# A nanobody against an AbiEii/AbiGii family toxin

The starting design is a 113-residue nanobody (VHH) that sits mainly against the β-strands of its target, a nucleotidyl transferase of the AbiEii/AbiGii toxin family from Acetobacter pasteurianus. All structures and binding effects here come from computation, not experiment.

Target sequence: MGADTTLTPEEQYHVEIMTAIVRGLKDTPYVLKGGTALLLGYGLDRFSEDLDFDAEKPLNLEAKIRACIPDGTEILTIRNPKQTETVSRYVVQFTDGRHVRSLKIETSMRTPCPAEQINIINGMQISSVSRIIDGNGRTHSHS

Starting design: QVQLQESGGGLVQAGGSLRLSCAASGNIDDDDIEGWYRQAPGKEREFVAAIPDDGVTKYADSVKGRFTISRDNAKNTVYLQMNSLKPEDTAVYYCASDNNKYWGQGTQVTVSS

In silico complex, binder last:
């Protein structure tokens, strides 16, 4: 779909979970940006393992994440190690019994995505390519 | 950038115990999850145990109640205490970190009947 053809089965599993979470946030102010936006929305062929969002205000992501995780996945923990007025970070650790993964979710409330730069792609709210790459919304490192 | 080194494997009779260690060095991410996997000859590598960054552990059904994973953050070391060992636990045991980006070389565990 938007997945890289060089993805391992473990990476494909990680992408499936990220996709489920982004879809579960479609009717919220959260708009995906960064490398994973390029991967999931625009066909980038390099694996990206973090979710980065712009949003107007923080939500209780723990409840949203638990609501959208597909059957066959067990959440081991959800932590919220960073929460300021402008930045939120969650760490989600999960497993399907064969793979154990850690997902970082960062949200910036500094500059919400303007409506004209939000694309809906496969049920996901994703920032336009120009905004992702623009100096104003510089892509954060995702290793 | 992360190096993992397993130790503690060996030959043990059924019903015995071993303690495996996985020492980590390099640029370690505190939000990472560490895990143990094993691979028997001719079989696919399988999950054994994981310890998330908050310490809540997960085990494969085949090892629950017999194996215990733990972490010593001061030593950057993860342990697997294996009790009541069975011949079917015979495998090379690997530790992994950072979304299985890094693996150790493995340590052989052989359980004789």

Residues are numbered sequentially along each chain, not by an antibody scheme. The binder's acidic CDR1 reaches the target's Val91, Gln93, Ser102 and Lys104, while CDR2 lies against Glu74, Leu76, Thr77 and Arg79. The binder's Ile33, Phe47 and Ala50 gather around the target's Val100, and CDR3 hydrogen-bonds to the target's Glu10, Glu49, Arg101 and Ser102. Each trial edits the binder and is judged against the incumbent, the best design so far.

## CDR1 and CDR3

Does D29G compromise binding? Yes, predicted binding suffers severely. The binder's Asp29 forms a salt bridge with the target's Lys104, whereas the glycine variant cannot be placed reliably on the target. Glycine gives a backbone extra freedom, so it may unsettle CDR1.

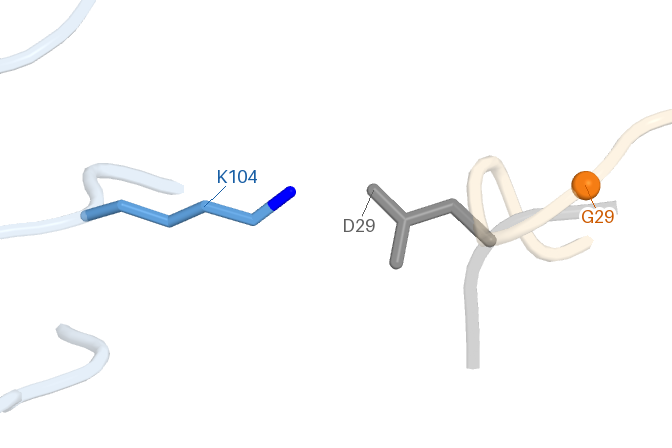
D29G near the target's Lys104, with the variant laid onto the earlier pose, the old side chain in gray, the new residue in orange and the target in blue. In every panel, a dashed line is a polar contact in that particular model; a bond that most other predictions lack is treated as absent in the text.

Does a variant with both D31G and N99Q hold the target more tightly? Seemingly not; its predicted grip is far looser, and no dependable pose emerges. The binder's Asp31 rests on the target's Val91 and makes backbone hydrogen bonds with Gln93 and Ser102. In CDR3, Asn99 hydrogen-bonds to the target's Glu49, Arg101 and Ser102. Glycine could loosen one site and the longer glutamine could overreach the other, but this trial cannot separate them.

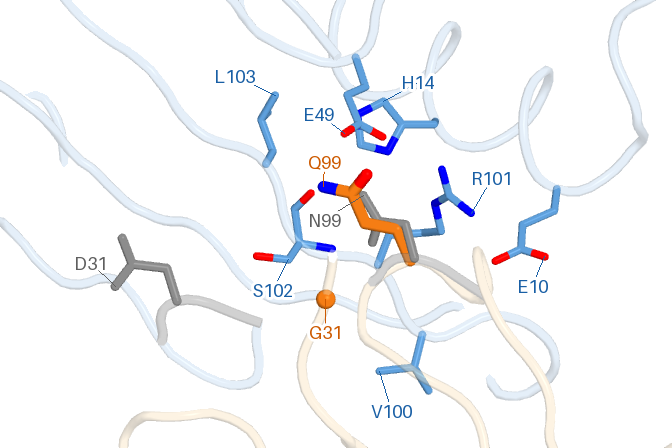
D31G and N99Q laid onto the earlier pose, with target residues including Glu49, Arg101 and Ser102.

How does predicted affinity change with D29R? It holds about steady, and the starting design remains the incumbent. The binder's Arg29 trades the bridge to the target's Lys104 for one to Glu49, while lying near Lys104's like charge. These effects may offset one another. The original bridge appears dispensable, so its loss alone is unlikely to explain the glycine result.

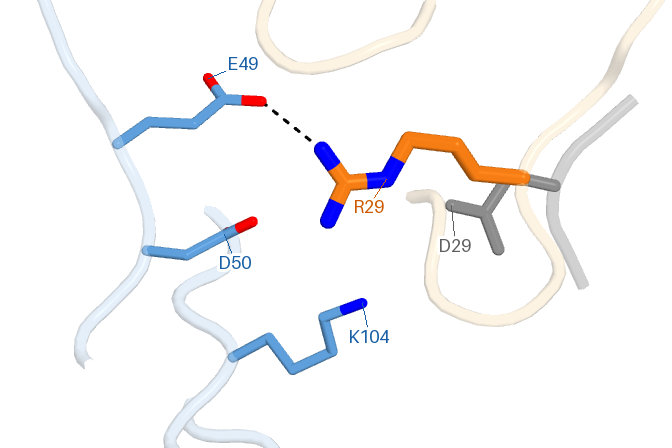
D29R with the target's Glu49, Asp50 and Lys104.

## CDR2 and the strand around Leu76

Is the pair P52L and V56I beneficial, detrimental or neutral? Beneficial, by prediction, and this variant becomes the incumbent. The binder's Pro52 touches only the target's Leu76, but Leu52 also reaches Thr77 and Gln93. Ile56 brushes Leu76 and Thr77, where valine just grazed Leu76, and the binder's Ile33 gains contact with the target's Arg101. Larger aliphatic side chains plausibly cover these strands better, though neither edit can be credited alone.

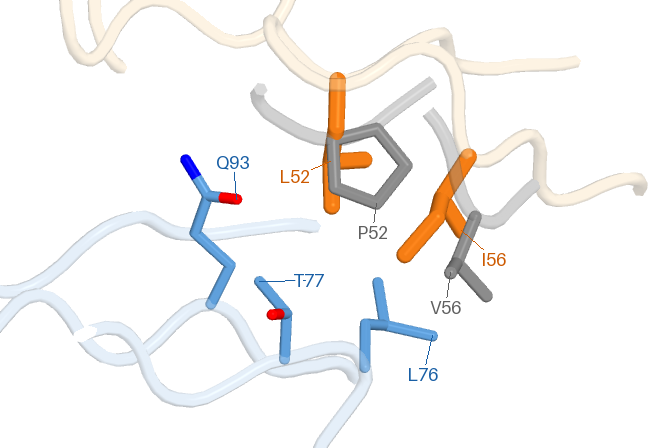
P52L and V56I with the target's Leu76, Thr77 and Gln93.

## The polar contacts of CDR3 and CDR1

Does N99T weaken binding? Yes, drastically in the prediction, which finds no convincing pose. The binder's Asn99 hydrogen-bonds to the target's Glu49 and the backbone of Ser102, and its own backbone bonds to Arg101. Threonine is polar too, but it is shorter and branches near the backbone, so it probably cannot reproduce this arrangement.

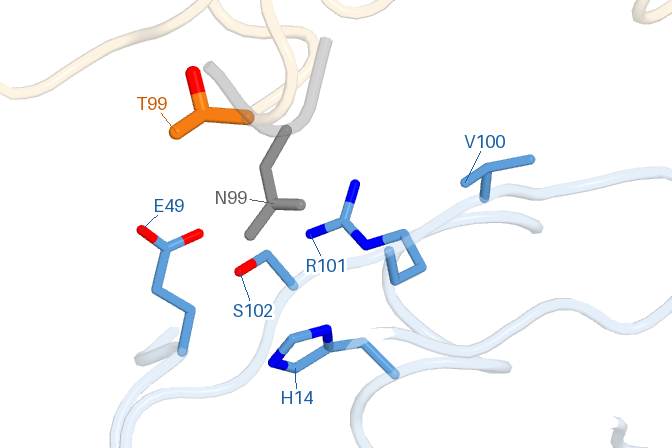
N99T laid onto the earlier pose, with target residues including Glu49, Arg101 and Ser102.

Does the N100G variant grip more tightly? Seemingly not; its modelled hold loosens. The binder's Asn100 lies against the target's helical Glu10 and hydrogen-bonds to it, while glycine keeps no lasting contact. The neighboring binder residue Lys101 also loses a salt bridge with the target's Glu49, suggesting that Asn100 helps position the loop.

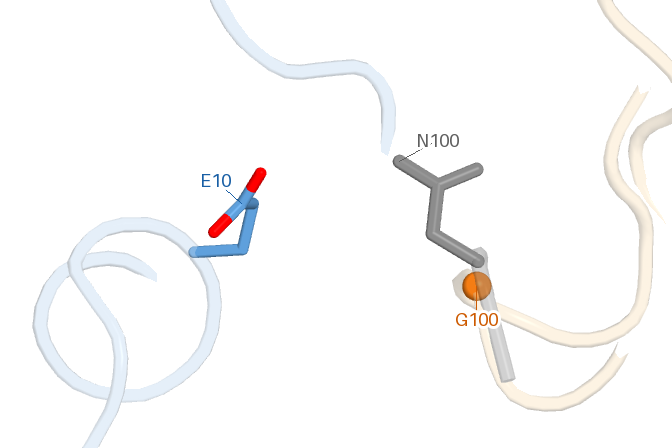
N100G with the target's Glu10.

What happens to predicted affinity with D29S? It stays about the same, and the edit is not kept. In this incumbent the binder's Asp29 only skims the target's Lys104, and serine makes no steady contact. There seems to be little interaction here to lose.

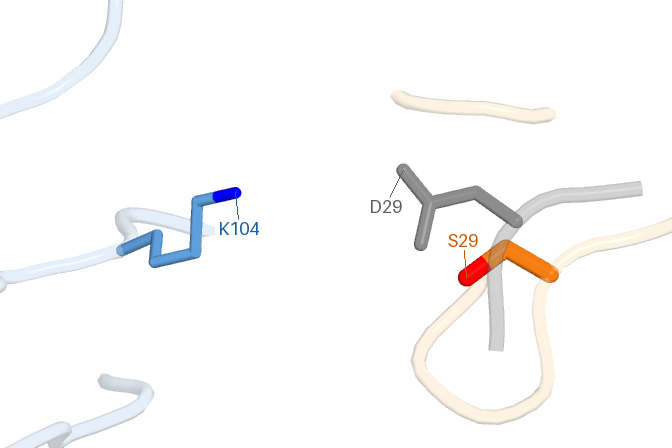
D29S with the target's Lys104.

Which word fits N99W: beneficial, detrimental or neutral? Detrimental, and strongly so in the prediction. The binder's Asn99 nestles against the target's Arg101 and Ser102 while bonding to Glu49, but the tryptophan variant finds no reliable placement. A bulky indole probably neither fits this site nor replaces the amide's hydrogen bonds.

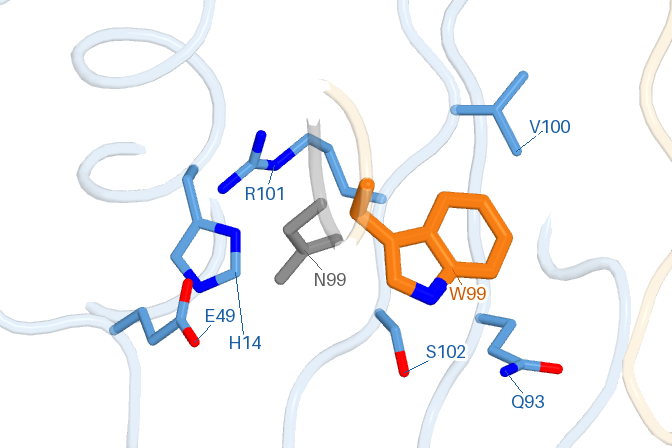
N99W laid onto the earlier pose, with target residues including Glu49, Gln93, Arg101 and Ser102.

Is binding compromised by D31S? Yes, it is predicted to weaken. In the incumbent, the binder's Asp31 forms salt bridges with the target's Arg79 and Lys104, besides its Val91 contact and backbone bonds to Gln93 and Ser102. Serine retains none of these. The binder's Asp98 also moves away from the like-charged Glu49 of the target, without rescuing the result. The negative charge at position 31 may be what holds this stretch of backbone in place.

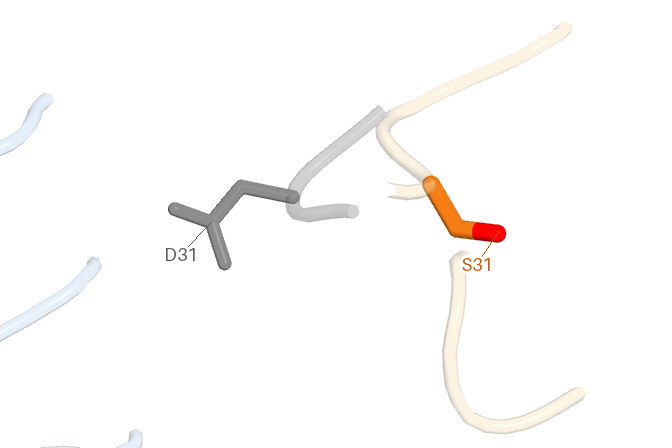
D31S, with the old binder laid onto the new pose and no target residue near enough to draw.

Does D29K give a tighter hold? Seemingly not; the predicted grip stays similar, and the incumbent stands. The binder's Lys29 gives up aspartate's faint touch on the target's Lys104, and its Asp31 loses the Val91 contact and the backbone bond to Gln93, at no evident cost. Position 29 thus accepts either charge or a small polar group, which points to flexibility as glycine's likely problem.

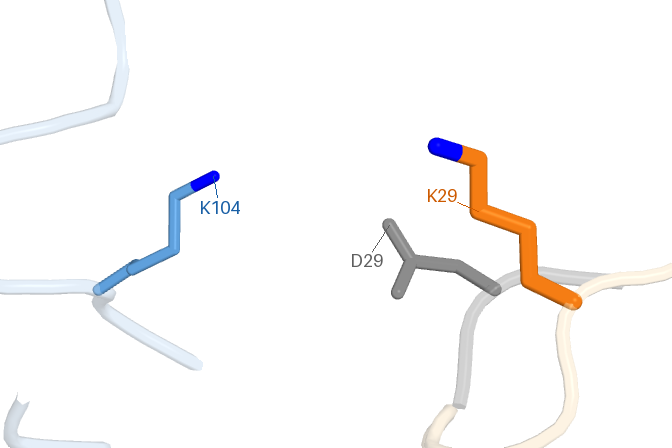
D29K with the target's Lys104.

What does N99D do to predicted affinity? It falls steeply, leaving no trustworthy pose. Aspartate has nearly the shape of the binder's Asn99, but its side chain cannot donate hydrogen bonds and would bring a negative charge beside the target's Glu49. Taken with threonine and tryptophan, this suggests that the site needs both asparagine's size and its neutral amide.

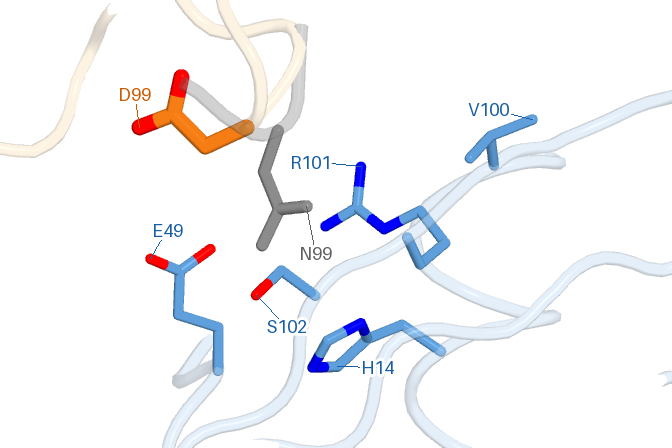
N99D laid onto the earlier pose, with target residues including Glu49, Arg101 and Ser102.

Would you call D32P beneficial, detrimental or neutral? Detrimental, by a large predicted margin. The binder's Asp32 only grazes the target's Gln93, and proline has no steady contact, so little is lost directly. However, the adjacent Asp31 loses its backbone bond to Gln93. Proline restricts the backbone and lacks an amide hydrogen, so it may distort CDR1, although D29K loses that same bond without penalty.

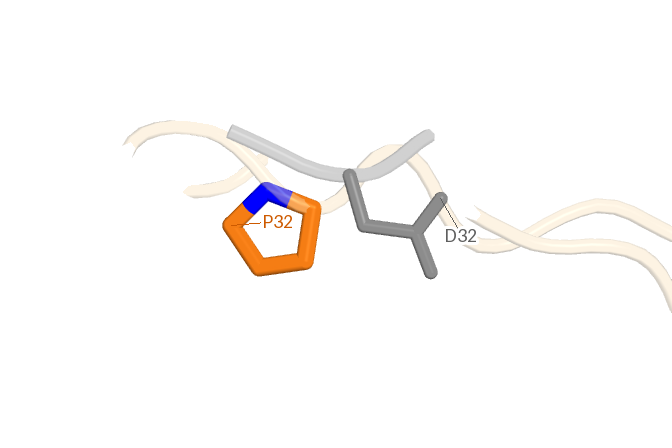
D32P, with no target residue close enough to be shown.

Does D31W impair binding? Yes, the computed binding is weaker. Tryptophan keeps none of the binder Asp31's contacts, including the salt bridges to the target's Arg79 and Lys104. Since small and large neutral replacements both do worse, the missing carboxylate is the likeliest shared cause.

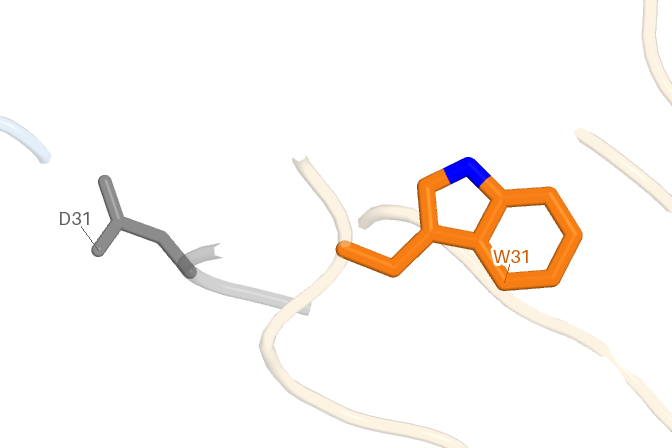
D31W, with the old binder laid onto the new pose and no target residue within drawing range.

## In and around CDR2

Does the K58S variant hold on more tightly? Seemingly yes; predicted binding strengthens, and it becomes the incumbent. The binder's Lys58 forms a salt bridge with the target's Glu74, whereas Ser58 rests on Leu76. The binder's Ile56 now settles against Leu76 too, although its Asp53 loses a bridge to the target's Arg79. A short side chain may let CDR2 sit closer to the hydrophobic Leu76, which could be worth more than exposed charge pairs.

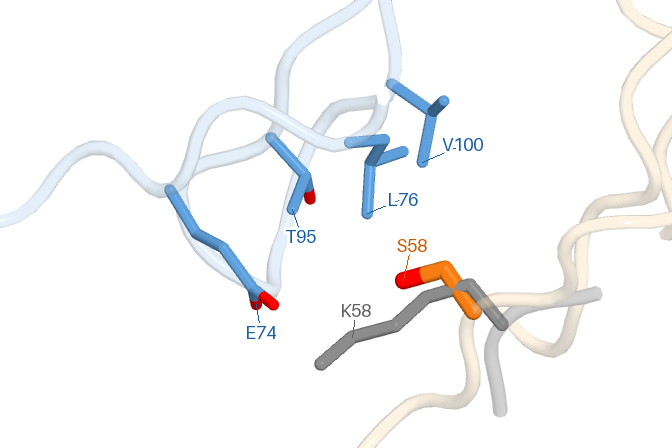
K58S with the target's Glu74, Leu76, Thr95 and Val100.

How does predicted affinity respond to E34V? It rises, and this edit joins the incumbent. Neither glutamate nor valine at this position, at the end of the binder's CDR1, makes steady contact with the target, but the binder's Asp30 gains a backbone hydrogen bond to the target's Arg79. The effect appears indirect: valine favors strand structure and removes a charge from a very acidic segment, so it may steady the loop.

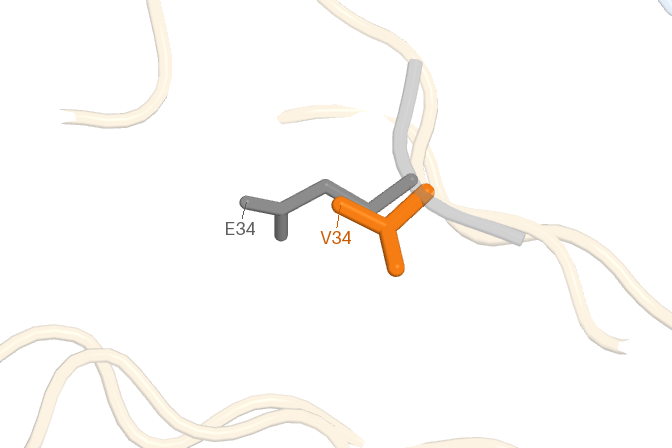
E34V, with no target residue near enough to appear.

Are L52Y and S58W together beneficial, detrimental or neutral? Heavily detrimental, according to the prediction, with no credible pose. The binder's Leu52 and Ser58 both lie on the target's Leu76, and Leu52 also meets Thr77 and Gln93. Two large aromatic rings may crowd this patch, but either edit could be responsible.

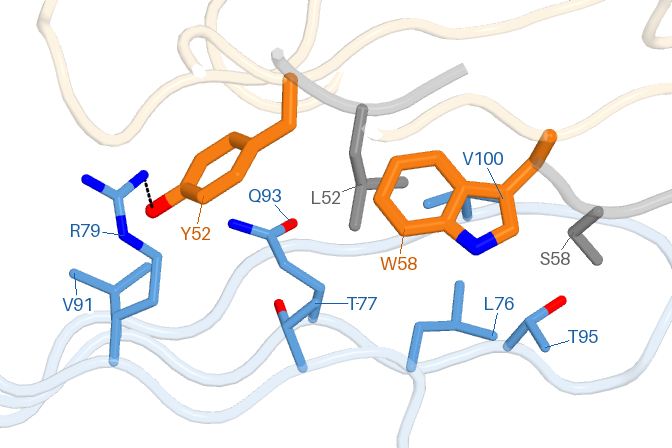
L52Y and S58W with target residues including Leu76, Thr77, Gln93 and Thr95.

Does A50S compromise binding? Yes, predicted binding drops sharply. Serine still touches the target's Val100, as the binder's Ala50 does, but the surroundings shift. The binder loses the contacts of Leu52 with Leu76 and Ile33 with Arg101, along with Asp30's backbone bond to Arg79. New salt bridges from its Glu44 and Asp53 to the target's Arg98 and Arg79 do not compensate. A hydroxyl is probably unwelcome in this nonpolar cluster.

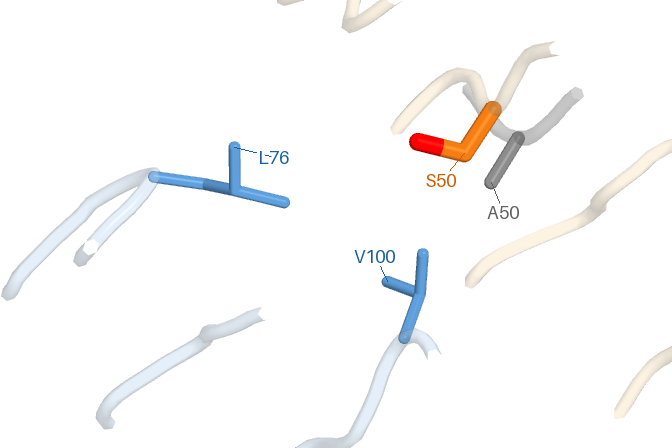
A50S with the target's Leu76 and Val100.

## The whole interface

The best design carries E34V, P52L, V56I and K58S. It is predicted to bind far better than the start, and its interface is modelled with confidence.

Final design: QVQLQESGGGLVQAGGSLRLSCAASGNIDDDDIVGWYRQAPGKEREFVAAILDDGITSYADSVKGRFTISRDNAKNTVYLQMNSLKPEDTAVYYCASDNNKYWGQGTQVTVSS

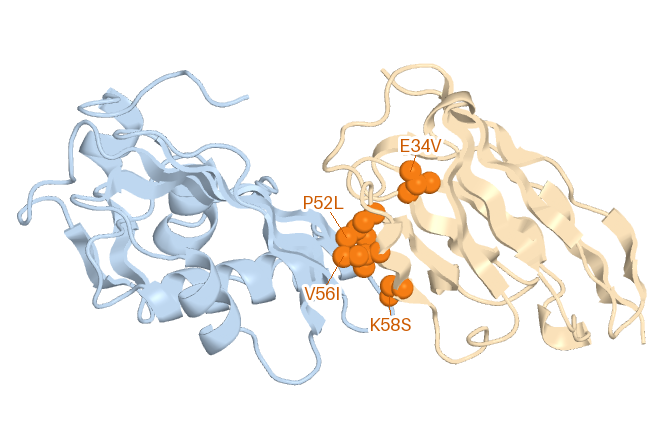
The final complex, with the target in pale blue, the binder in pale orange and side chains that differ from the start as orange spheres.

The predictions favor a binder with closely fitted nonpolar contacts on the target's strands. Leu52 and Ile56, with a small Ser58, cover the target's Leu76, while Ile33, Phe47 and Ala50 surround its Val100. Valine is preferred to glutamate at binder position 34, apparently as support for CDR1.

The favored polar anchors are specific. The binder's Asp31 supplies a negative charge for the target's Arg79 and backbone bonds to Gln93 and Ser102. Asn99 offers a compact neutral amide to the target's Glu49 and Ser102, and Asn100 reaches Glu10. Binder position 29 is permissive, accepting aspartate, serine, lysine or arginine.

The predictions argue against replacing Asp31 or Asn99, and against glycine at binder positions 29 or 100, proline at 32, a hydroxyl at 50, or large aromatics at 52 and 58 together. They also give little reason to collect salt bridges for their own sake, since K58S improves while losing them and A50S worsens while gaining them.